# Editing a minibinder against a PKD domain-containing protein

The target was a PKD domain-containing protein from unclassified Gemmatimonadota.

Target sequence, possibly a single domain: MPRFPLPALRACTTCAVLLVGCQSPVAPVQSTATRPPAQPTQPTLSFEISGPSQIDTNGPFSWVAFAFGGSGQYQYRWDVTRQAGQQPITTSSERGLSLLVTDSDGDMVLRLTVTSGNQTRVESLAVRNCIGGCK

Starting minibinder: QNSDEKFAKFFDKNRKKYLKYAKKFIKYANKYKVYDEKIIKALGDVDDRKSVKKLLKMIEKLYDKYKKKKKYKKFIKAMKDLIKFLKKLV

In silico complex, binder last:
């Protein structure tokens, strides 16, 4: 008969530590498997992108995300493309995006994905490159 | 309720005003290409009194650098307006 398959009641305390250790760093386990009452326990995640939608001169430019709601902690992902649906020419996980823009870069679309708790929001900003003038 | 909840409610009431001033700051910082990465990060980390005080000190230091430069008049005004607003929160 196994004598240690269930180590002492101290193992129950260790099991409590295992529960803490079993907390996946990415698992949002507070959600129930059935969620017919989908009431958010946190404020709705929202954010805004602040920065130019038209660029008239060469040089560095920055865009900043202002996020609110959710868990109060935010994860960011920027995807910069020349046209919607194309492969990103630049990506970033910082809250601010800085790009060096020249007349050879063309128009861009900045897509920002923000994750906070169990909420994810995606917004895009079209940026016209008018360094040689726009029509 | 507790102090954390009270501050969160107060900041939520001021969120639109904060965004207005922060966007104006970003607009002119981009126009004149004169902001740094630490200030950009601090603009979005505003969630308590300590972070508001930290941002306020950073903007005041930047304002002092530019306040006598006539070329940057609108940026100076944007910084003054943001500073005035942040002082109301602390």
């Amino acid at each position: 008969m196994p004598r240690f398959p269930l180590p002492a009641l101290r193992a129950c305390t260790t099991c409590a530590v295992l529960l803490v250790g079993c907390q996946s760093p990415v698992a949002p386990v507070q959600s129930t498997a059935t969620r017919p009452p989908a009431q958010p326990t946190q404020p709705t995640l929202s954010f805004e992108i602040s920065g130019p939608s038209q660029i008239d001169t060469n040089g560095p430019f920055s865009w900043v995300a202002f996020a609110f709601g959710g868990s109060g902690q935010y994860q960011y992902r920027w995807d910069v493309t020349r046209q919607a649906g194309q492969q990103p020419i630049t990506t970033s996980s910082e809250r601010g995006l800085s790009l060096l823009v020249t007349d050879s870069d063309g128009d861009m679309v900045l897509r920002l994905t923000v994750t906070s708790g169990n909420q994810t929001r995606v917004e895009s900003l079209a940026v016209r490159n008018c360094i040689g003038g726009c029509k | 309720q507790n102090s954390d909840e009270k501050f969160a409610k107060f900041f939520d009431k001021n969120r639109k005003k904060y965004l207005k001033y922060a966007k104006k700051f970003i607009k002119y910082a981009n126009k004149y290409k004169v902001y740094d990465e630490k200030i950009i990060k601090a603009l979005g980390d505003v969630d308590d009194r300590k972070s508001v005080k930290k941002l306020l000190k950073m903007i005041e230091k930047l304002y002092d650098k530019y306040k006598k430069k006539k070329k940057y008049k609108k940026f100076i005004k944007a910084m003054k307006d943001l500073i005035k607003f942040l002082k109301k929160l602390v």

Nothing was measured in a laboratory; all structures and effects on binding are computed predictions.

## Trial 1: I40T and G44L

I40T and G44L, both in the binder's second helix, were predicted to impair binding. Neither the starting design nor the variant had a reliable placement on the target, so contacts could not explain the difference. The start remained the running best.

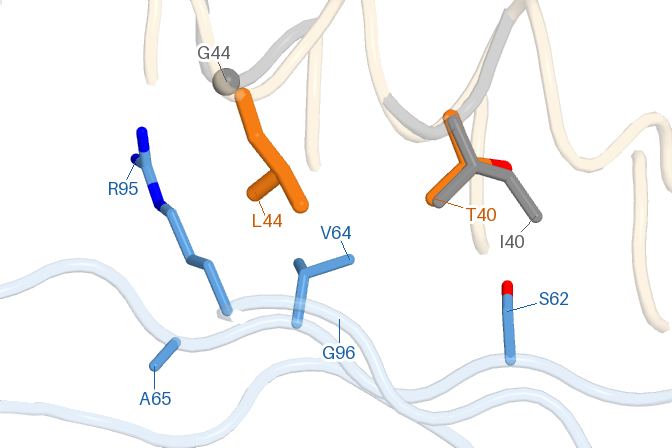
G44L and I40T near target Ser62, Val64 and Arg95, with the old binder laid onto the new pose; old side chains are gray, new ones orange and target residues blue. Each close-up shows one of several predicted models, with close polar atoms joined by dashes; a bond that most other predictions lack is treated as absent in the text.

## Trial 2: L19D

With L19D in the first helix, the design was less likely to bind, by the model. A hydrophobic side chain became a charged one, but both poses were too uncertain to interpret. The edit was dropped.

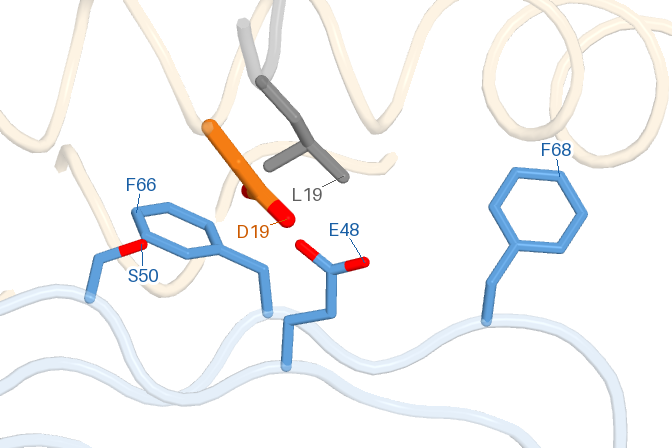
L19D beside target Glu48, Phe66 and Phe68.

## Trial 3: Y35L and D47R

The loop edits Y35L and D47R were predicted to improve binding greatly, and the binder now had a well-defined pose. Leu35 rested on target Ser62, while Arg47 lay against target Tyr74, despite the like charge of target Arg95 nearby. Either edit could have been responsible, and both entered the running best.

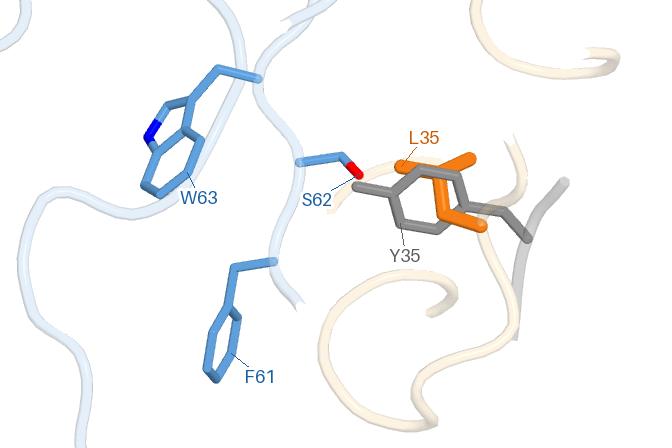
Y35L beside target Phe61, Ser62 and Trp63.

## Trial 4: I40F

I40F made the design more likely to bind, by the model. Like the isoleucine, Phe40 covered target Ser62 and Val64, and its broad ring probably fitted that strand surface better. Elsewhere, binder Asn30 gained packing against target Pro52, and binder Leu35 against target Pro60 and Phe61. This became the running best.

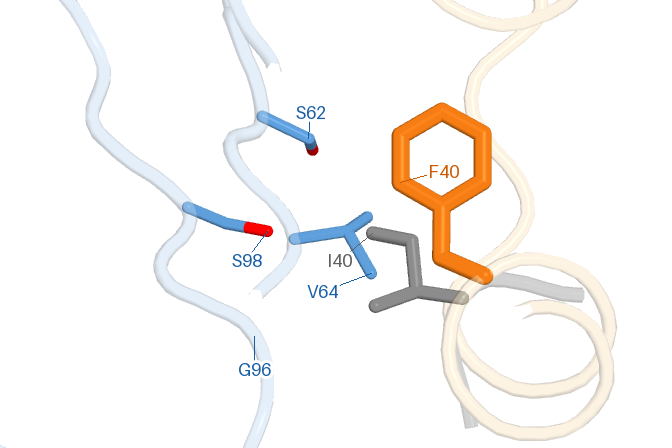
I40F beside target Ser62, Val64, Gly96 and Ser98.

## Trial 5: R15S and R47D

Together, R15S and R47D were predicted to impair binding severely. Arg15, in the first helix, had leaned on target Phe68, whereas the short serine made no lasting contact. Asp47 removed the like-charge pairing with target Arg95 but found no steady partner. Lost packing may have outweighed any electrostatic relief. Neither edit was kept.

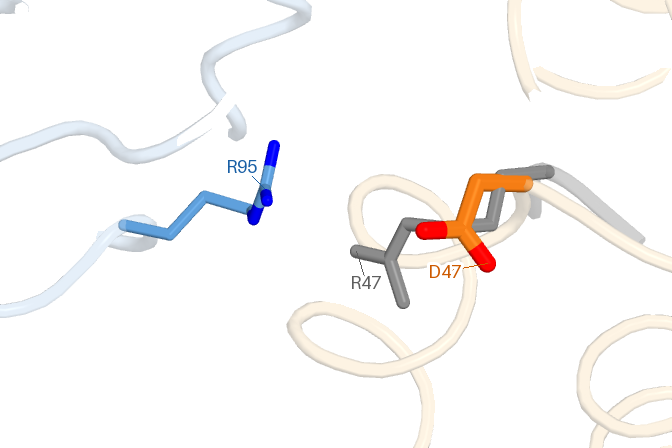
R47D near target Arg95.

## Trial 6: G44Y

G44Y left the design far less likely to bind, by the model, and it was discarded. Gly44 had made a backbone hydrogen bond to target Arg95, and with tyrosine the pose became unreliable. Such a close approach of the helix probably left no room for a ring.

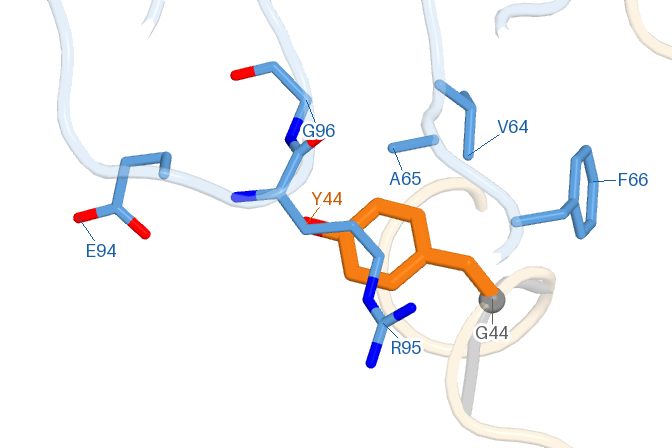
G44Y laid onto the earlier pose, near target Val64, Phe66 and Arg95.

## Trial 7: R15K and F40Y

Although conservative, R15K and F40Y were predicted to impair binding sharply. Lys15 still touched target Phe68, and Tyr40 still covered target Ser62 and Val64. Binder Lys33 gained a hydrogen bond to the backbone of target Asn58, and binder Lys41 a salt bridge to target Glu94, while binder Asn30 lost target Pro52. These contacts did not readily explain so large a drop. Both edits were set aside.

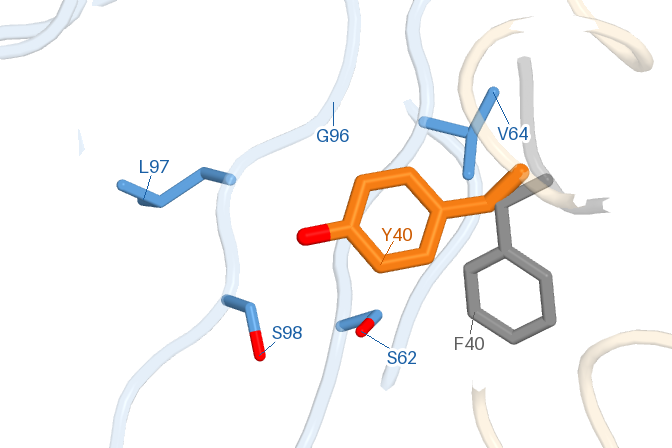
F40Y beside target Ser62, Val64 and Leu97.

## Trial 8: K33S and F40H

By the model, the variant with K33S and F40H was much less likely to bind. Lys33, in a binder loop, had hydrogen-bonded to target Thr57 while lying along target Gly59, Pro60 and Phe61. Serine lacks that reach, and histidine offered target Val64 a smaller, more polar ring. No dependable pose remained, and the running best stood.

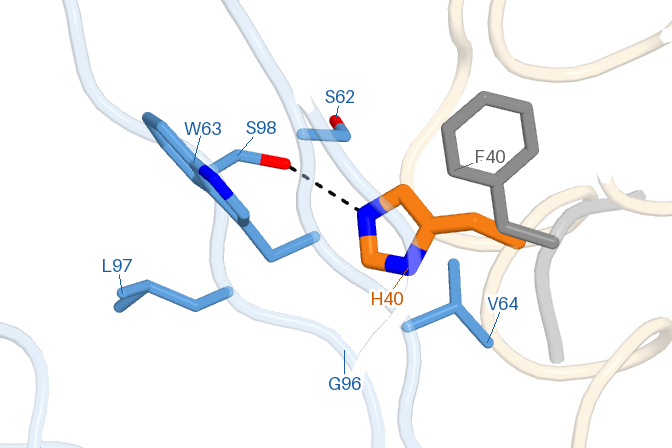
F40H beside target Ser62, Trp63 and Val64.

## Trial 9: R15G and L35T

A large impairment of binding was predicted for R15G with L35T, and the placement became uncertain. Glycine removed the side chain that had met target Phe68, and threonine shortened the one covering target Pro60 and Phe61. Either loss of packing could have mattered. Neither edit was carried forward.

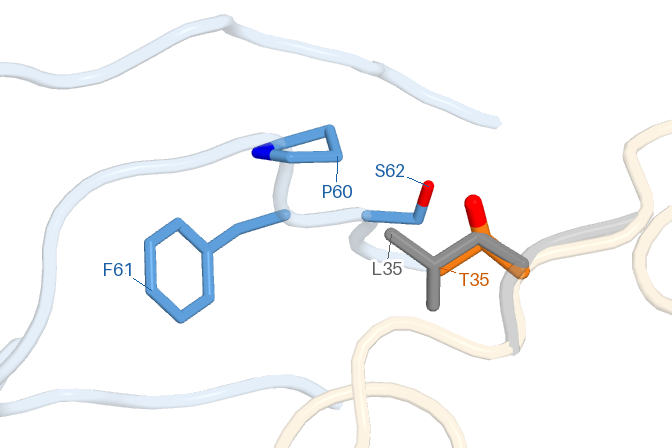
L35T laid onto the earlier pose, beside target Pro60, Phe61 and Ser62.

## Trial 10: F40H

F40H alone was predicted to impair binding strongly and was rejected. His40 kept the contacts with target Ser62 and Val64 and added a hydrogen bond to Ser62. Binder Lys33 gained one to the backbone of target Asn58 but left target Pro60, and binder Asn30 left target Pro52. The new hydrogen bonds apparently could not replace the fit of a nonpolar ring.

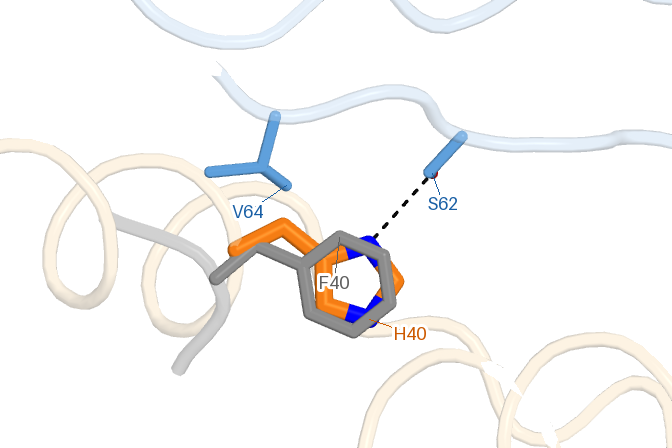
F40H against target Ser62 and Val64.

## Trial 11: R15K and K33G

R15K with K33G gave a design far less likely to bind, by the model. Lys15 preserved the contact with target Phe68, but Gly33 held none of the lysine's contacts with target Thr57 and Gly59 to Phe61. Binder Asn30 lost target Pro52, while binder Lys41 gained a backbone hydrogen bond to target Arg95. The contacts pointed toward K33G, although R15K could not be cleared. Both were dropped.

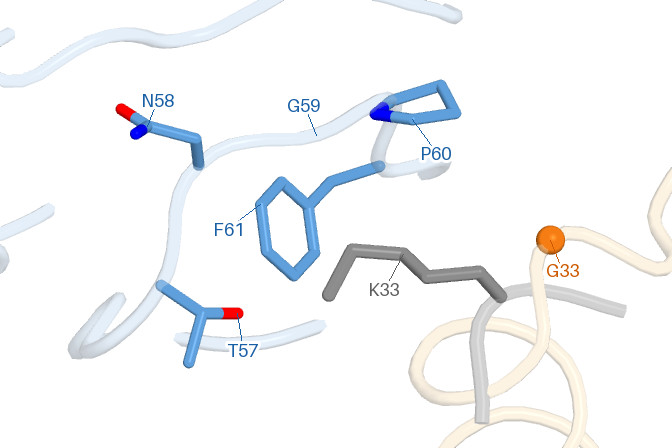
K33G beside target Thr57, Gly59, Pro60 and Phe61.

## Trial 12: L19N and E37Y

L19N and E37Y were predicted to impair binding heavily, leaving no trustworthy pose. Leu19 had nestled against target Phe66 and Phe68, and Glu37, in the second helix, had hydrogen-bonded to target Ser98. A polar amide probably suited those aromatic rings poorly, but the tyrosine's share was unknown. The running best was unchanged.

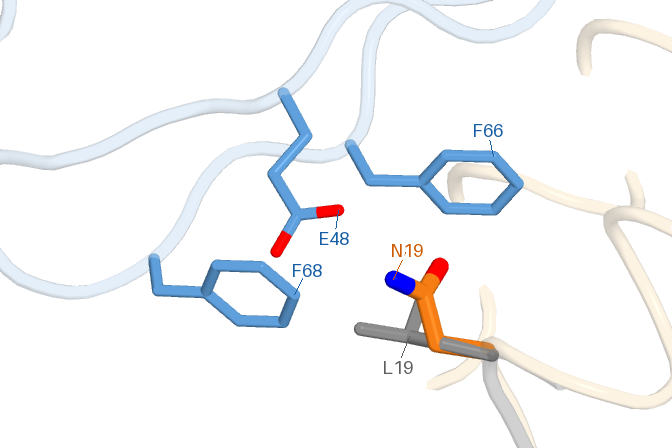
L19N laid onto the earlier pose, near target Glu48, Phe66 and Phe68.

## Trial 13: E37M

With E37M, the design was about as likely to bind as before, by the model. Met37 exchanged the hydrogen bond to target Ser98 for packing against Gly96 and Ser98, and binder Lys41 gained packing and a salt bridge with target Glu94. The glutamate's hydrogen bond thus seemed replaceable, but the running best kept Glu37.

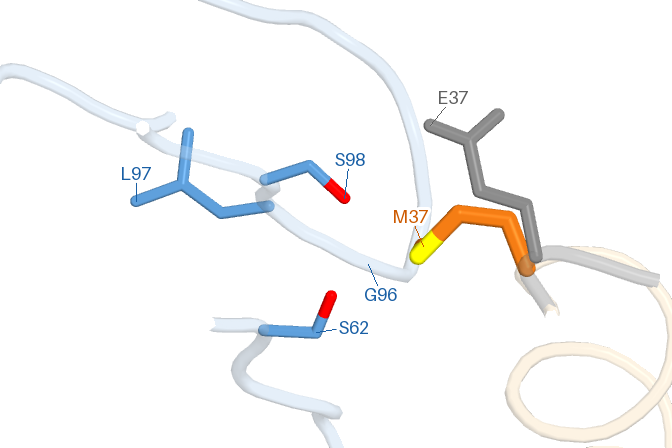
E37M beside target Gly96, Leu97 and Ser98.

## Trial 14: N30F and F40D

N30F and F40D made binding much less likely, by the model, and neither was retained. Asn30, in the first helix, had fitted against target Pro52 and Phe61 and hydrogen-bonded to the backbone of Ser62. A phenyl ring cannot make that bond, and aspartate put a charge where Phe40 had covered target Val64. Either could account for the loss of a defined pose.

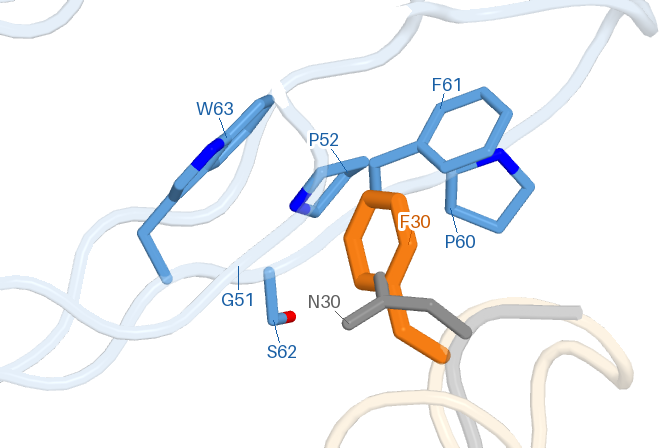
N30F laid onto the earlier pose, near target Pro52, Phe61 and Ser62.

## Trial 15: L19R

L19R was predicted to impair binding greatly and was discarded. Leucine had packed against target Phe66 and Phe68; with arginine, the binder had no convincing placement. Aspartate and asparagine had also appeared here in poorer designs, suggesting that this aromatic patch preferred a hydrophobic partner.

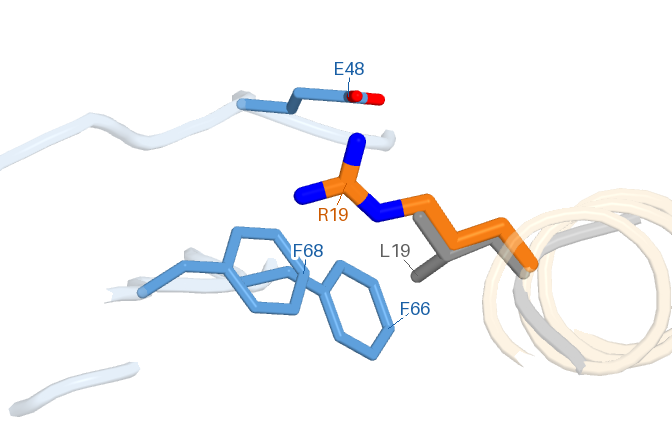
L19R laid onto the earlier pose, near target Glu48, Phe66 and Phe68.

## Trial 16: D12E and K41M

D12E and K41M were predicted to improve binding, and both joined the running best. Position 12, in the first helix, made no persistent target contact before or after. Lys41 had only grazed target Arg95, whereas Met41 packed against Glu94 and Arg95 and made a backbone hydrogen bond to Arg95. Binder Asp45 also settled against that arginine. An uncharged chain plausibly sat there more comfortably than lysine, though K41M was never tested alone.

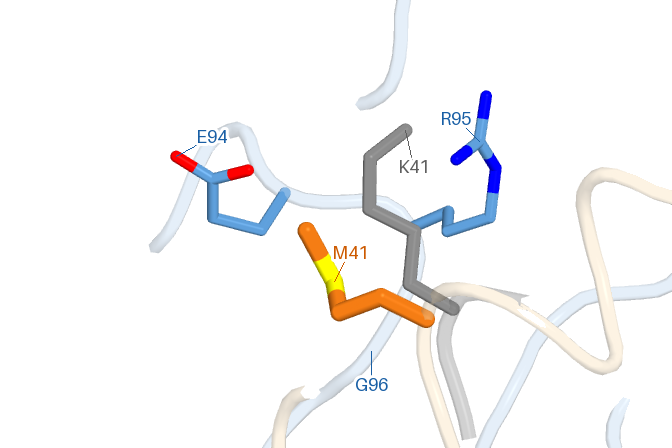
K41M beside target Glu94, Arg95 and Gly96.

## Trial 17: L43R and R47S

The design with L43R and R47S was far less likely to bind, by the model. Leu43, in the second helix, had rested on target Phe66; Arg43 instead brought positive charge near target Arg95. Arg47 had only brushed target Gly72 and Tyr74, and Ser47 brushed just Gly72.

The pose shifted: binder Arg15 gained a hydrogen bond to target Ser46, binder Leu35 moved from target Pro60 and Phe61 to Ser62, and binder Asn30 lost target Pro52. L43R seemed the likelier cause, but was not isolated. Both edits were rejected.

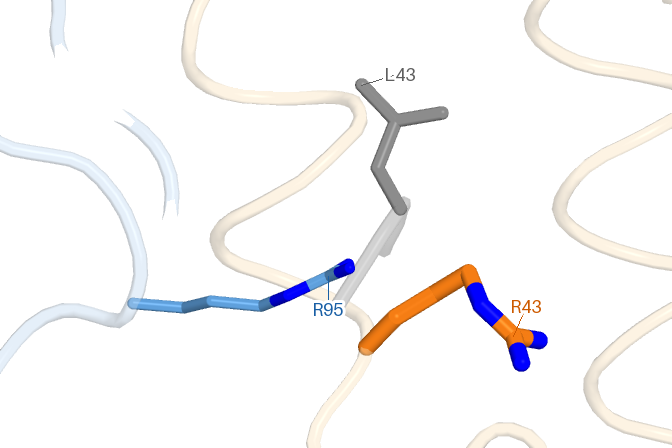
L43R near target Arg95, with the old binder laid onto the new pose.

## Trial 18: K33G and D45N

K33G and D45N were predicted to impair binding substantially, and the pose became unreliable. Glycine removed the side chain that had reached target Thr57 and Gly59 to Phe61. Asparagine removed the charge with which Asp45, in the second helix, had formed a salt bridge to target Arg95. Their effects could not be separated, and neither was kept.

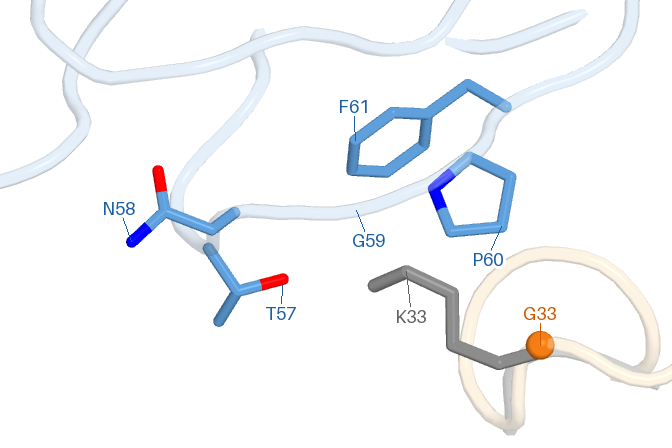
K33G laid onto the earlier pose, beside target Thr57, Pro60 and Phe61.

## The overall best design

The best design came from trial 16 and carried D12E, Y35L, I40F, K41M and D47R. By the model, it was far more likely to bind than the start and had a well-defined interface.

Final sequence: QNSDEKFAKFFEKNRKKYLKYAKKFIKYANKYKVLDEKIFMALGDVRDRKSVKKLLKMIEKLYDKYKKKKKYKKFIKAMKDLIKFLKKLV

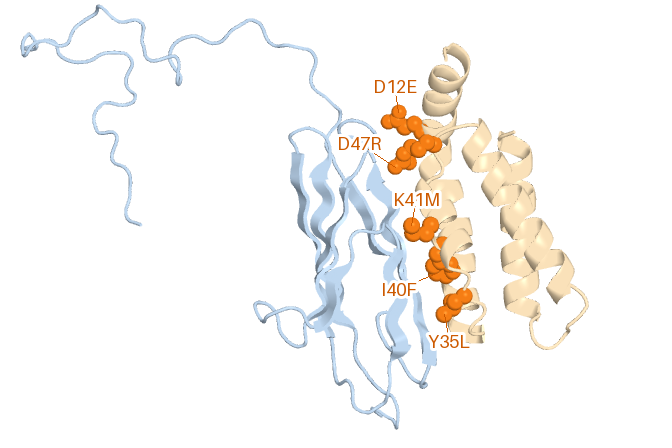
The final complex, with the target pale blue, the binder pale orange and side chains that differ from the start as orange spheres.

## What this target wants from a binder

The predictions favored hydrophobic cover for the target's exposed strands. Binder Leu19 met target Phe66 and Phe68, supported by Tyr18, Ala22, Ile26 and Leu43 on Phe66 and by the long Arg15 side chain on Phe68. Over target Ser62 and Val64, position 40 did best with phenylalanine, while binder Leu35 covered target Pro60 and Phe61.

Polar contacts accompanied this packing. Binder Asn30 bonded to the backbone of target Ser62, the long Lys33 reached target Thr57, and binder Lys23 paired with target Glu48. Around target Arg95, the favored design placed uncharged Met41, acidic Asp45 and tiny Gly44. Several of these residues were changed only in pairs, or never, so their individual importance remained uncertain.

Single edits argued most clearly against charge at binder position 19, a polar ring at 40 and bulk at 44. Paired edits also cautioned against shortening the side chains at 15, 33 and 35, or placing positive charge at 43. Added hydrogen bonds and salt bridges did not by themselves ensure better predicted binding.